The target is a helix-turn-helix domain protein from Treponema.

Target sequence: MTNEEIHRYVIEKIRLARISKGLSQLEVCTRGNFSQSFYTHVESGRNQPSLMTIIRIAEVLETNPREFFPESEIKSKSEIKKEIAALLEAL

Starting minibinder sequence: SAAEAERDRRDYRIARRLIDLFILLVAQGGDSEELRRMLRRYVRKAERVERRYARRLRRGGDDADELRELRRRLRDDLRQAREMLRRLSQ

In silico complex, binder last:
Amino acid sequence: MTNEEIHRYVIEKIRLARISKGLSQLEVCTRGNFSQSFYTHVESGRNQPSLMTIIRIAEVLETNPREFFPESEIKSKSEIKKEIAALLEAL
Amino acid sequence: SAAEAERDRRDYRIARRLIDLFILLVAQGGDSEELRRMLRRYVRKAERVERRYARRLRRGGDDADELRELRRRLRDDLRQAREMLRRLSQ
Repeated sequence: MTNEEIHRYVIEKIRLARISKGLSQLEVCTRGNFSQSFYTHVESGRNQPSLMTIIRIAEVLETNPREFFPESEIKSKSEIKKEIAALLEAL
Repeated sequence: SAAEAERDRRDYRIARRLIDLFILLVAQGGDSEELRRMLRRYVRKAERVERRYARRLRRGGDDADELRELRRRLRDDLRQAREMLRRLSQ
């Protein structure tokens, strides 16, 4: 994966984790003492969060920050789609 | 039974891996229509697994605490999958 793809993956994981916990962006800002504009720009992809910022977000979400990063393997779209098809058949 | 518990753990491992793969695919960009079709199939299959977990919990299975946790996590994953579907429907 490129650095840009990793960045988008991390943001999507953060957003989905927040939604899973039933928290608004404002609630995350309040609990983590983030500026609303800063946090909004993180979730929109405009700001690239530092590792420390990711750790602070994970603390607010009560999530292990490791959960926000892709597995170490880099896979093509074709390989990912083949694995999805096989797993859907197995499920 | 032990066999049922292993099947429940296996099904959750598959369902969880699928969510991670969908997120990877979204991050790399792609055909939204194809991704929506695969994700809808995931939701239907995962909902069947969740219903099976619910039925087993009502019967009082021999691994109820673990099964409750698996079900809770699967329901969280389903919420994530449905949100990904909504976002792909620009």

All structures and outcomes here are computed predictions rather than measurements.

Problem: Binder E83, in helix 3, has no steady contact with the target. If E83A were made, would you expect a stronger or weaker binder?

Solution: Neither; predicted binding is comparable to before. Alanine makes no steady contact either, so the glutamate probably contributes little in this pose. The starting design remains the template, the best design so far, on which each variant is built.

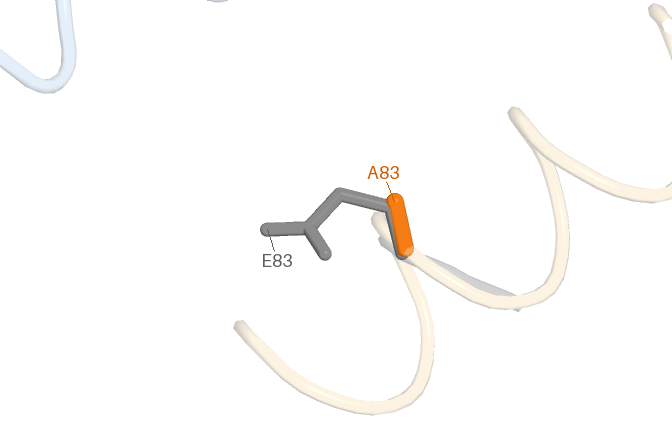
E83A, with no target residue near enough to draw; close-ups show the old side chain in gray, the new one in orange and target residues in blue. Only one of the repeated predictions is pictured each time, with dashes for its possible hydrogen bonds; the text follows the consensus of the predictions, so the two can differ.

Problem: Binder L21, in helix 1, rests against target I80, E83 and I84, while binder R87, in helix 3, has no steady partner. Is the L21I+R87K variant predicted to be a stronger binder?

Solution: No, it is predicted to be weaker and is dropped. The pose shifts, I21 misses target I80, and binder L25 loses target K77 and K81. K87 stays unengaged. Isoleucine, which branches nearer the backbone, may fit this surface less well, though neither edit is tested alone.

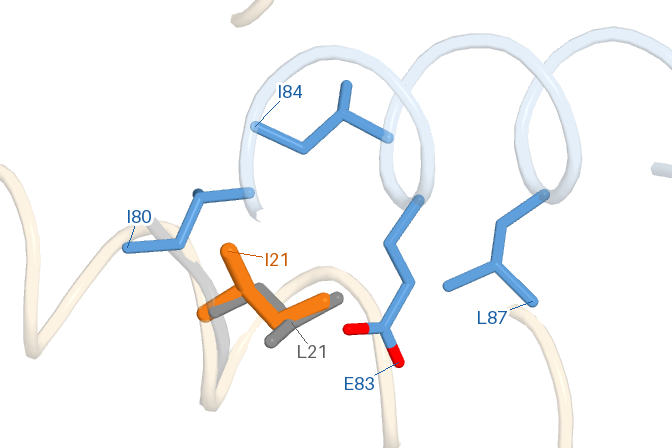
L21I beside target I80, E83, I84 and L87.

Problem: Binder R79, in helix 3, makes no consistent target contact. Would R79Y be considered an affinity-maturing change?

Solution: No, predicted affinity stays flat. The tyrosine reaches target I19, and binder Q28 meets target M1, but these additions apparently offer little. The template keeps R79.

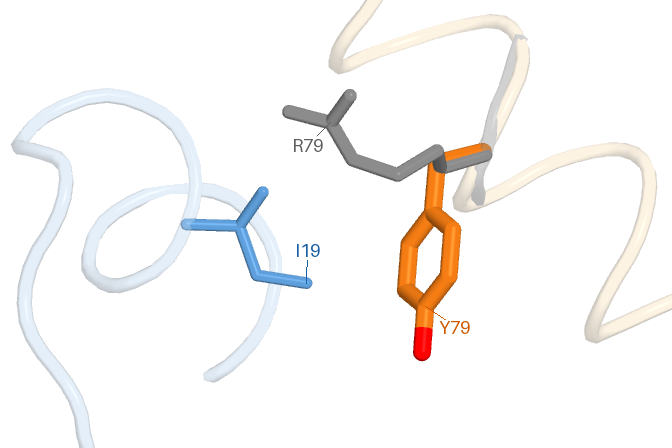
R79Y with target I19.

Problem: Binder A15, in helix 1, only grazes L91, the target's last residue. In terms of predicted binding, is the A15W variant an improvement or a regression over the template?

Solution: A regression, so A15 stays. Tryptophan does lie against target L91, but binder V49 loses its contact with that leucine. The bulky ring may disrupt more packing than it adds.

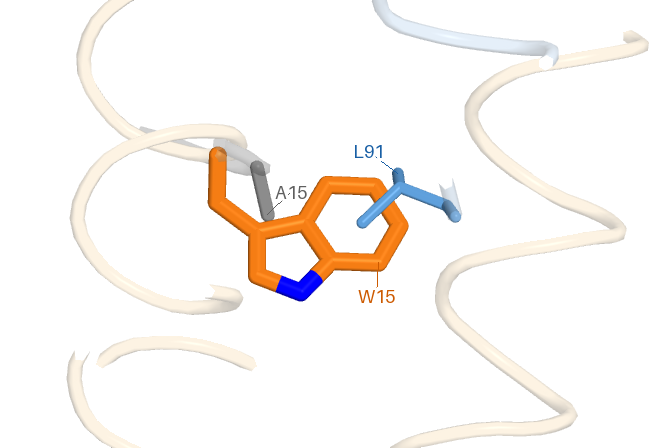
A15W next to target L91.

Problem: Binder I23, in helix 1, lacks a steady target partner. What does I23V do to the modelled strength of the complex?

Solution: Nothing notable. Valine touches target L51, and binder A27 touches target P65, but these contacts seem to be worth little. The template is unchanged.

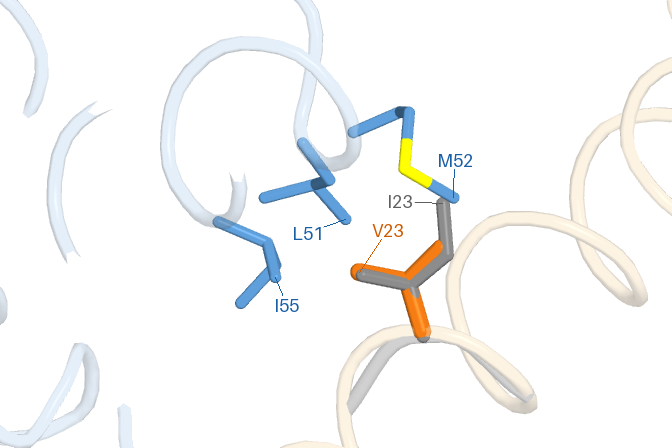
I23V with target L51, M52 and I55.

Problem: Binder R10, in helix 1, hydrogen-bonds to the backbone of target A90, while binder R79 is unengaged. If R10K+R79Q were made, would you expect a stronger or weaker binder?

Solution: Neither; computed binding is comparable, and neither edit is kept. K10 gives up the hydrogen bond, and Q79 meets target I19. Elsewhere, gains such as binder D76 against target S20 come with the loss of binder M38 against target I84. The changes may cancel, or each may be minor.

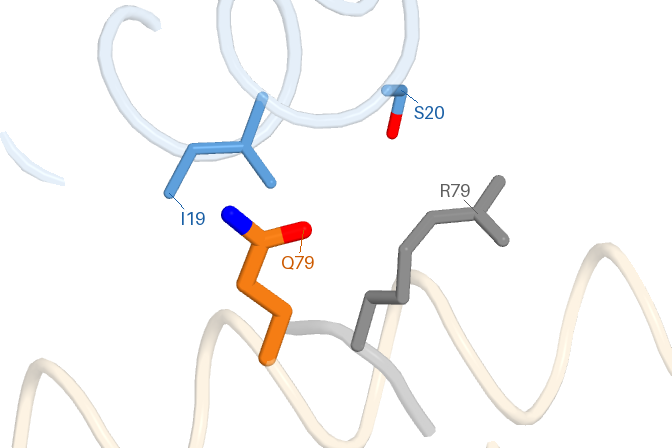
R79Q near target I19 and S20.

Problem: Binder Q28, at the end of helix 1, hydrogen-bonds to the backbone of target K75 and contacts target K77. Binder R41, in helix 2, lies against target L88 and forms a salt bridge with target E89. Is the Q28R+R41E variant a stronger binder?

Solution: No, it is predicted to bind about as well, and the template stands. R28 adds contact with target M1 and a salt bridge to target E5. E41 retains target L88 but cannot pair with the acidic E89. One salt bridge may replace the other, or neither may matter much.

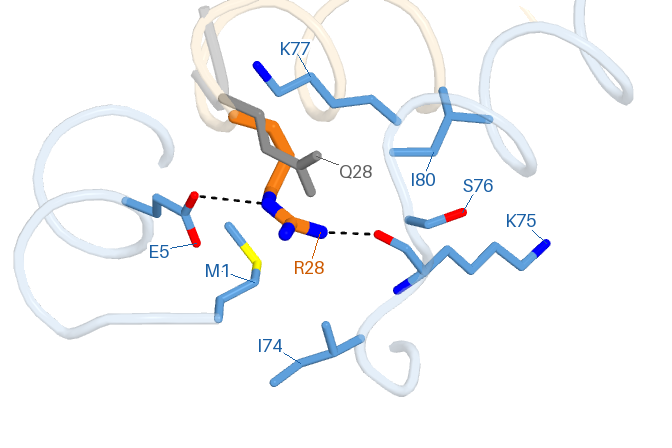
Q28R among target M1, E5, K75, K77 and I80.

Problem: Binder R36, in helix 2, has no lasting contact with the target. Would R36I count as an affinity-maturing change?

Solution: No, computed affinity stays flat. Isoleucine finds no partner either, which probably explains why losing the charge makes so little difference. The template keeps R36.

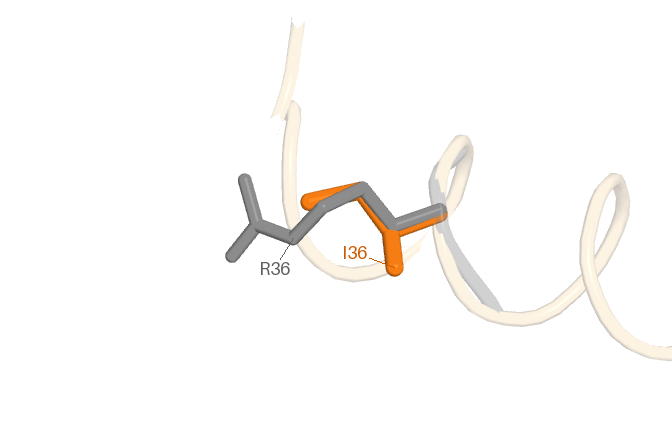
R36I, with no target residue close enough to show.

Problem: In binder helix 1, I23 has no steady partner and L24 just brushes target I80. In terms of predicted binding, is the I23V+L24M variant an improvement or a regression over the template?

Solution: An improvement, and it becomes the template. V23 settles against target Y9, E12 and K13, and M24 against target Y9 and P70. Binder A27 also reaches target R8, and binder R79 hydrogen-bonds to the backbone of target S20. A smaller side chain beside a flexible one may let the binder seat against the target's first helix. I23V alone makes no difference, so L24M appears necessary, but whether it would suffice is untested.

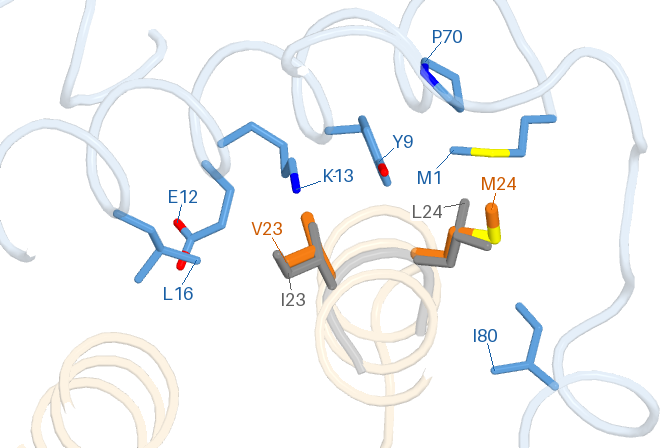
I23V+L24M with target Y9, E12, K13, P70 and I80.

Problem: Binder K45, in helix 2, lies along target L88 and L91 and hydrogen-bonds to their backbones. What does K45E do to the strength of the complex?

Solution: It weakens it in the prediction, so K45 stays. Glutamate still touches target L91 but loses the hydrogen bonds, and a new one from binder R48 to that residue's backbone does not compensate. The exposed carbonyl oxygens at the end of the target's helix likely prefer a positively charged donor.

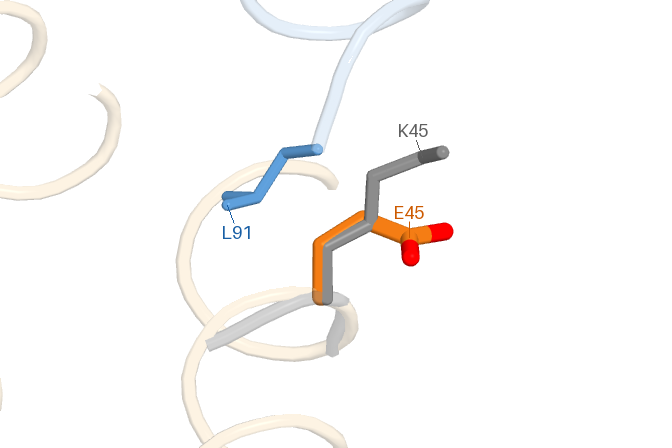
K45E beside target L91.

Problem: Binder F22, in helix 1, presses on target I84, and binder R41 contacts target L88 and E89. If F22E+R41K were made, would you expect a stronger or weaker binder?

Solution: Far weaker, by prediction, and the variant is discarded. E22 still touches target I84 and K41 still touches target L88, but the salt bridge to E89 goes, the pose shifts, and binder V23 leaves target Y9. Placing a charge against hydrophobic I84 is the likelier cause, although the edits are not separated.

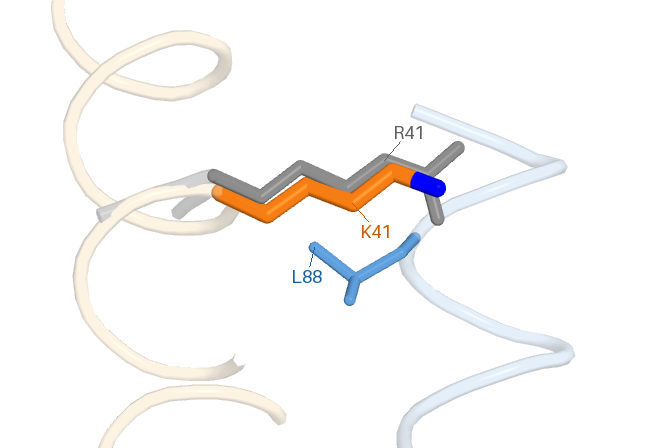
R41K with target L88.

Problem: Binder R10 still donates a hydrogen bond to the backbone of target A90. Is the R10L variant a stronger binder?

Solution: No, it is expected to bind about as well. Leucine makes no steady contact, and binder D11 loses target L91, suggesting that these contacts at the edge of the interface are dispensable. The edit is not carried forward.

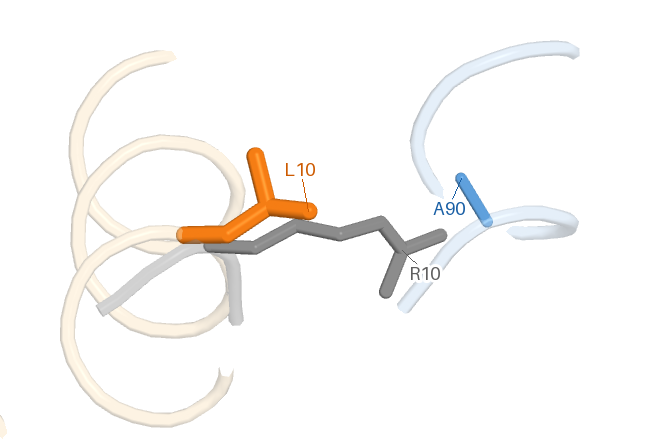
R10L near target A90.

Problem: In the template, binder Q28 touches target E5 and K77, hydrogen-bonds to the backbone of target K75, and bonds to K77 through its own backbone. Would Q28M be considered an affinity-maturing change?

Solution: Yes, it matures predicted affinity and joins the template. Methionine gives up the bond to target K75, keeps the other contacts and adds target M1 and I80. Arginine, tried here alongside R41E, also reaches M1 without a net gain, so the benefit may come from an uncharged, hydrophobic chain that fits against I80 as well.

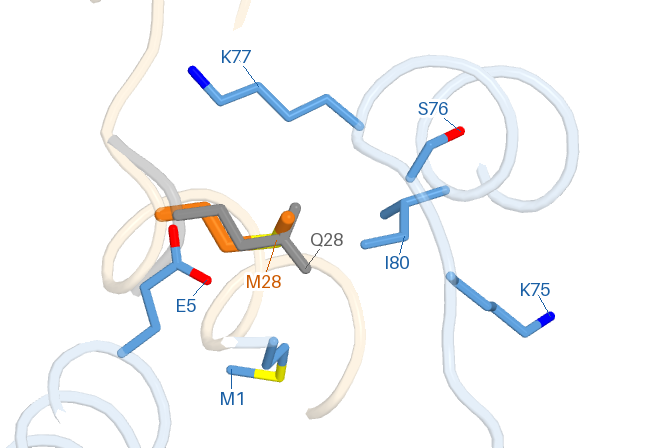
Q28M among target M1, E5, K75, K77 and I80.

Problem: Binder R73, in helix 3, has no steady target contact. In terms of predicted binding, is the R73E variant an improvement or a regression over the template?

Solution: A large regression, so R73 stays. Glutamate makes no steady contact either, while binder Q80 loses target S20 and binder R16 moves away from target K13. These contacts do not explain so large a drop. The charge reversal might disturb the binder's own helices or its longer-range electrostatics.

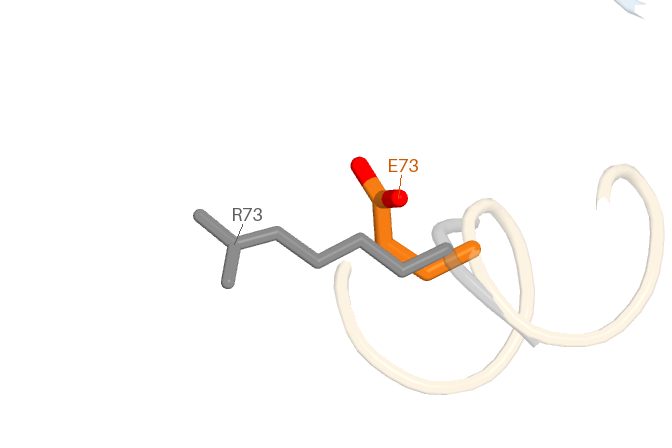
R73E, with no target residue within drawing distance.

Problem: Binder D11, in helix 1, touches target L91, and binder Y42, in helix 2, touches target L88. What does D11W+Y42M do to the strength of the complex?

Solution: It greatly weakens the predicted complex, and both edits are dropped. The binder can no longer be placed reliably on the target, so there are no new contacts to interpret. Added bulk near target L91 or loss of the aromatic ring beside target L88 could be responsible, separately or together.

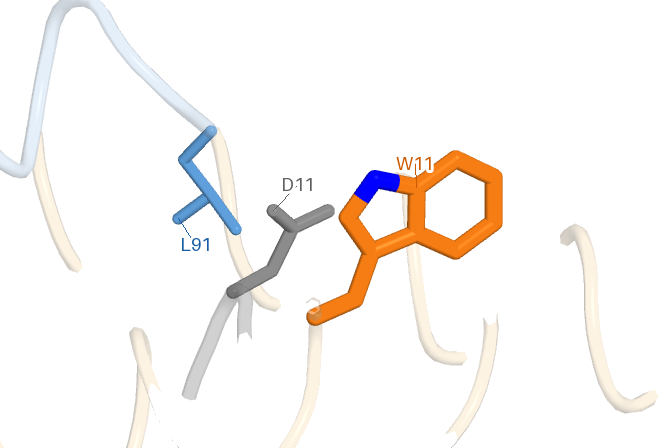
D11W with target L91.

Problem: Binder G30, in the loop after helix 1, makes only glancing contact with target K77. If G30A were made, would you expect a stronger or weaker binder?

Solution: Stronger, by prediction, and A30 enters the template. Alanine also just skims target K77, and the only addition is binder R86 approaching the like-charged target R15, so the contacts do not account for the gain. Alanine allows fewer backbone shapes than glycine and may steady the loop.

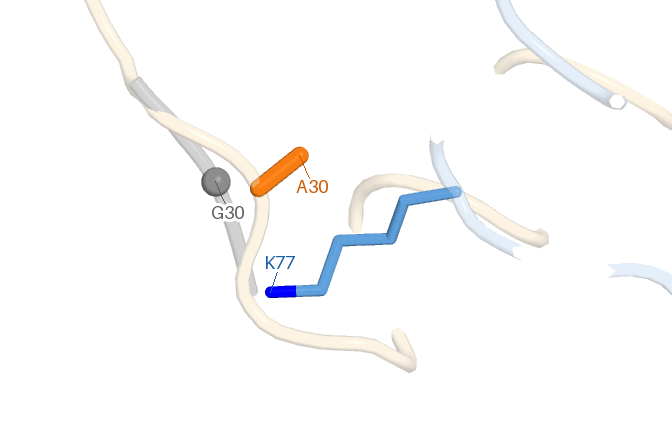
G30A near target K77.

Problem: Binder E83 now lies against target R15, L16 and I19 and forms a salt bridge with R15. Is the E83R variant a stronger binder?

Solution: No, it is predicted to be far weaker, and the template keeps E83. The arginine touches target G22 instead, the pose shifts, and binder D20 and V23 lose target K13 and Y9, respectively. Repulsion from target R15 is a likely cause. The neutral result for E83A is compatible with this, since it comes from a design in which this position is not yet engaged.

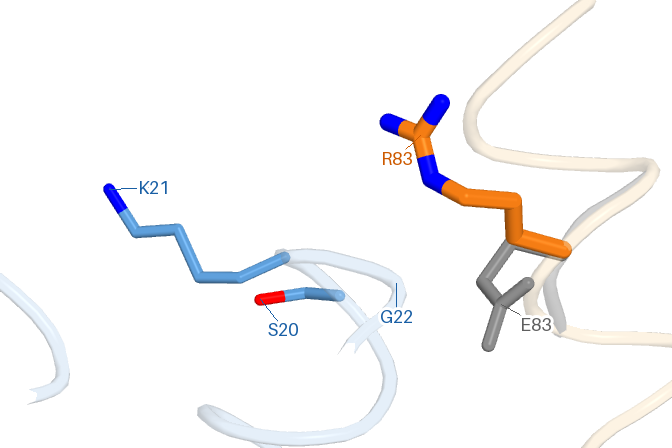
E83R with target S20, K21 and G22.

Problem: Binder R41 still leans on target L88 and pairs with target E89. Would R41N count as an affinity-maturing change?

Solution: No, modelled affinity stays flat, and R41 remains. Asparagine preserves the contact with target L88 without the salt bridge, which therefore seems to contribute little. This adds to the suspicion that F22E drives the decline in F22E+R41K.

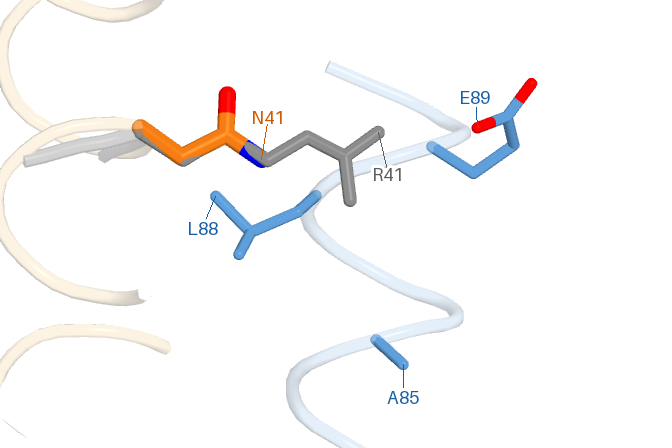
R41N beside target A85, L88 and E89.

Problem: Binder V23 nestles against target Y9, E12 and K13. In terms of predicted binding, is the V23K variant an improvement or a regression over the template?

Solution: A large regression, so V23 stays. Lysine finds no steady partner, binder M24 loses target Y9, and the salt bridge from binder D20 to target K13 breaks. Despite the nearby target E12, a long, positive side chain probably fits poorly in a spot that suits compact valine and borders target K13.

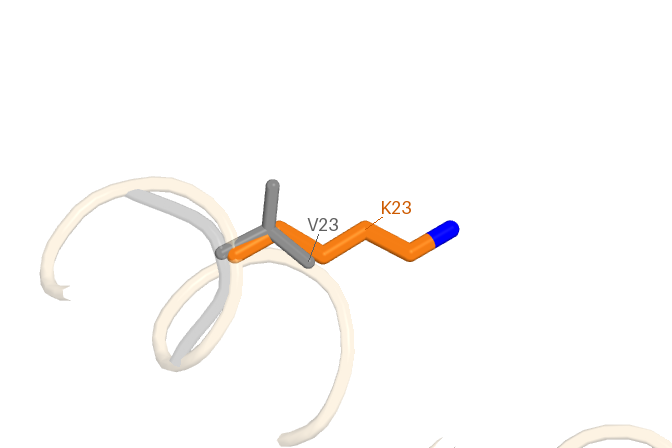
V23K, with no target residue near enough to appear.

The best design overall carries I23V+L24M+Q28M+G30A. It is predicted to bind far better than the starting design, with a confidently modelled interface.

Final sequence: SAAEAERDRRDYRIARRLIDLFVMLVAMGADSEELRRMLRRYVRKAERVERRYARRLRRGGDDADELRELRRRLRDDLRQAREMLRRLSQ

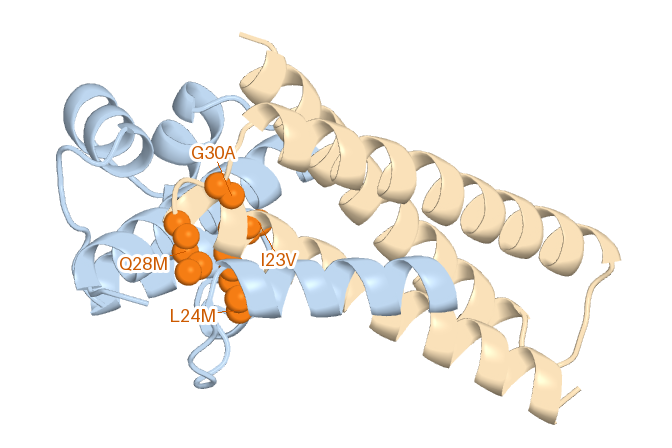
The whole final complex, with the target in pale blue, the binder in pale orange and the side chains that differ from the start as orange spheres.

The predictions favor a hydrophobic face along the target's last helix. Binder I14, L18, L21, F22 and L25, supported by M38, Y42 and V49, cover target I80, I84, L87, L88 and L91. At the end of that helix they favor a positive hydrogen-bond donor at binder position 45, whereas the polar contacts of binder R10 and R41 appear optional.

They also favor engaging the target's first helix. Compact valine at binder position 23 and flexible methionine at 24 together meet target Y9, while methionine at 28 spans target E5, K77 and I80. Acidic side chains at binder positions 20 and 83 pair with target K13 and R15, and alanine is preferred to glycine at loop position 30.

The binder changes that the predictions disfavor are lysine at 23, tryptophan at 15, and charge reversal at 45, 83 or 73, even though the last has no steady target contact. L21I+R87K, F22E+R41K and D11W+Y42M are disfavored as pairs, which suggests preserving both the shape and the nonpolar character of the face that meets the target's last helix.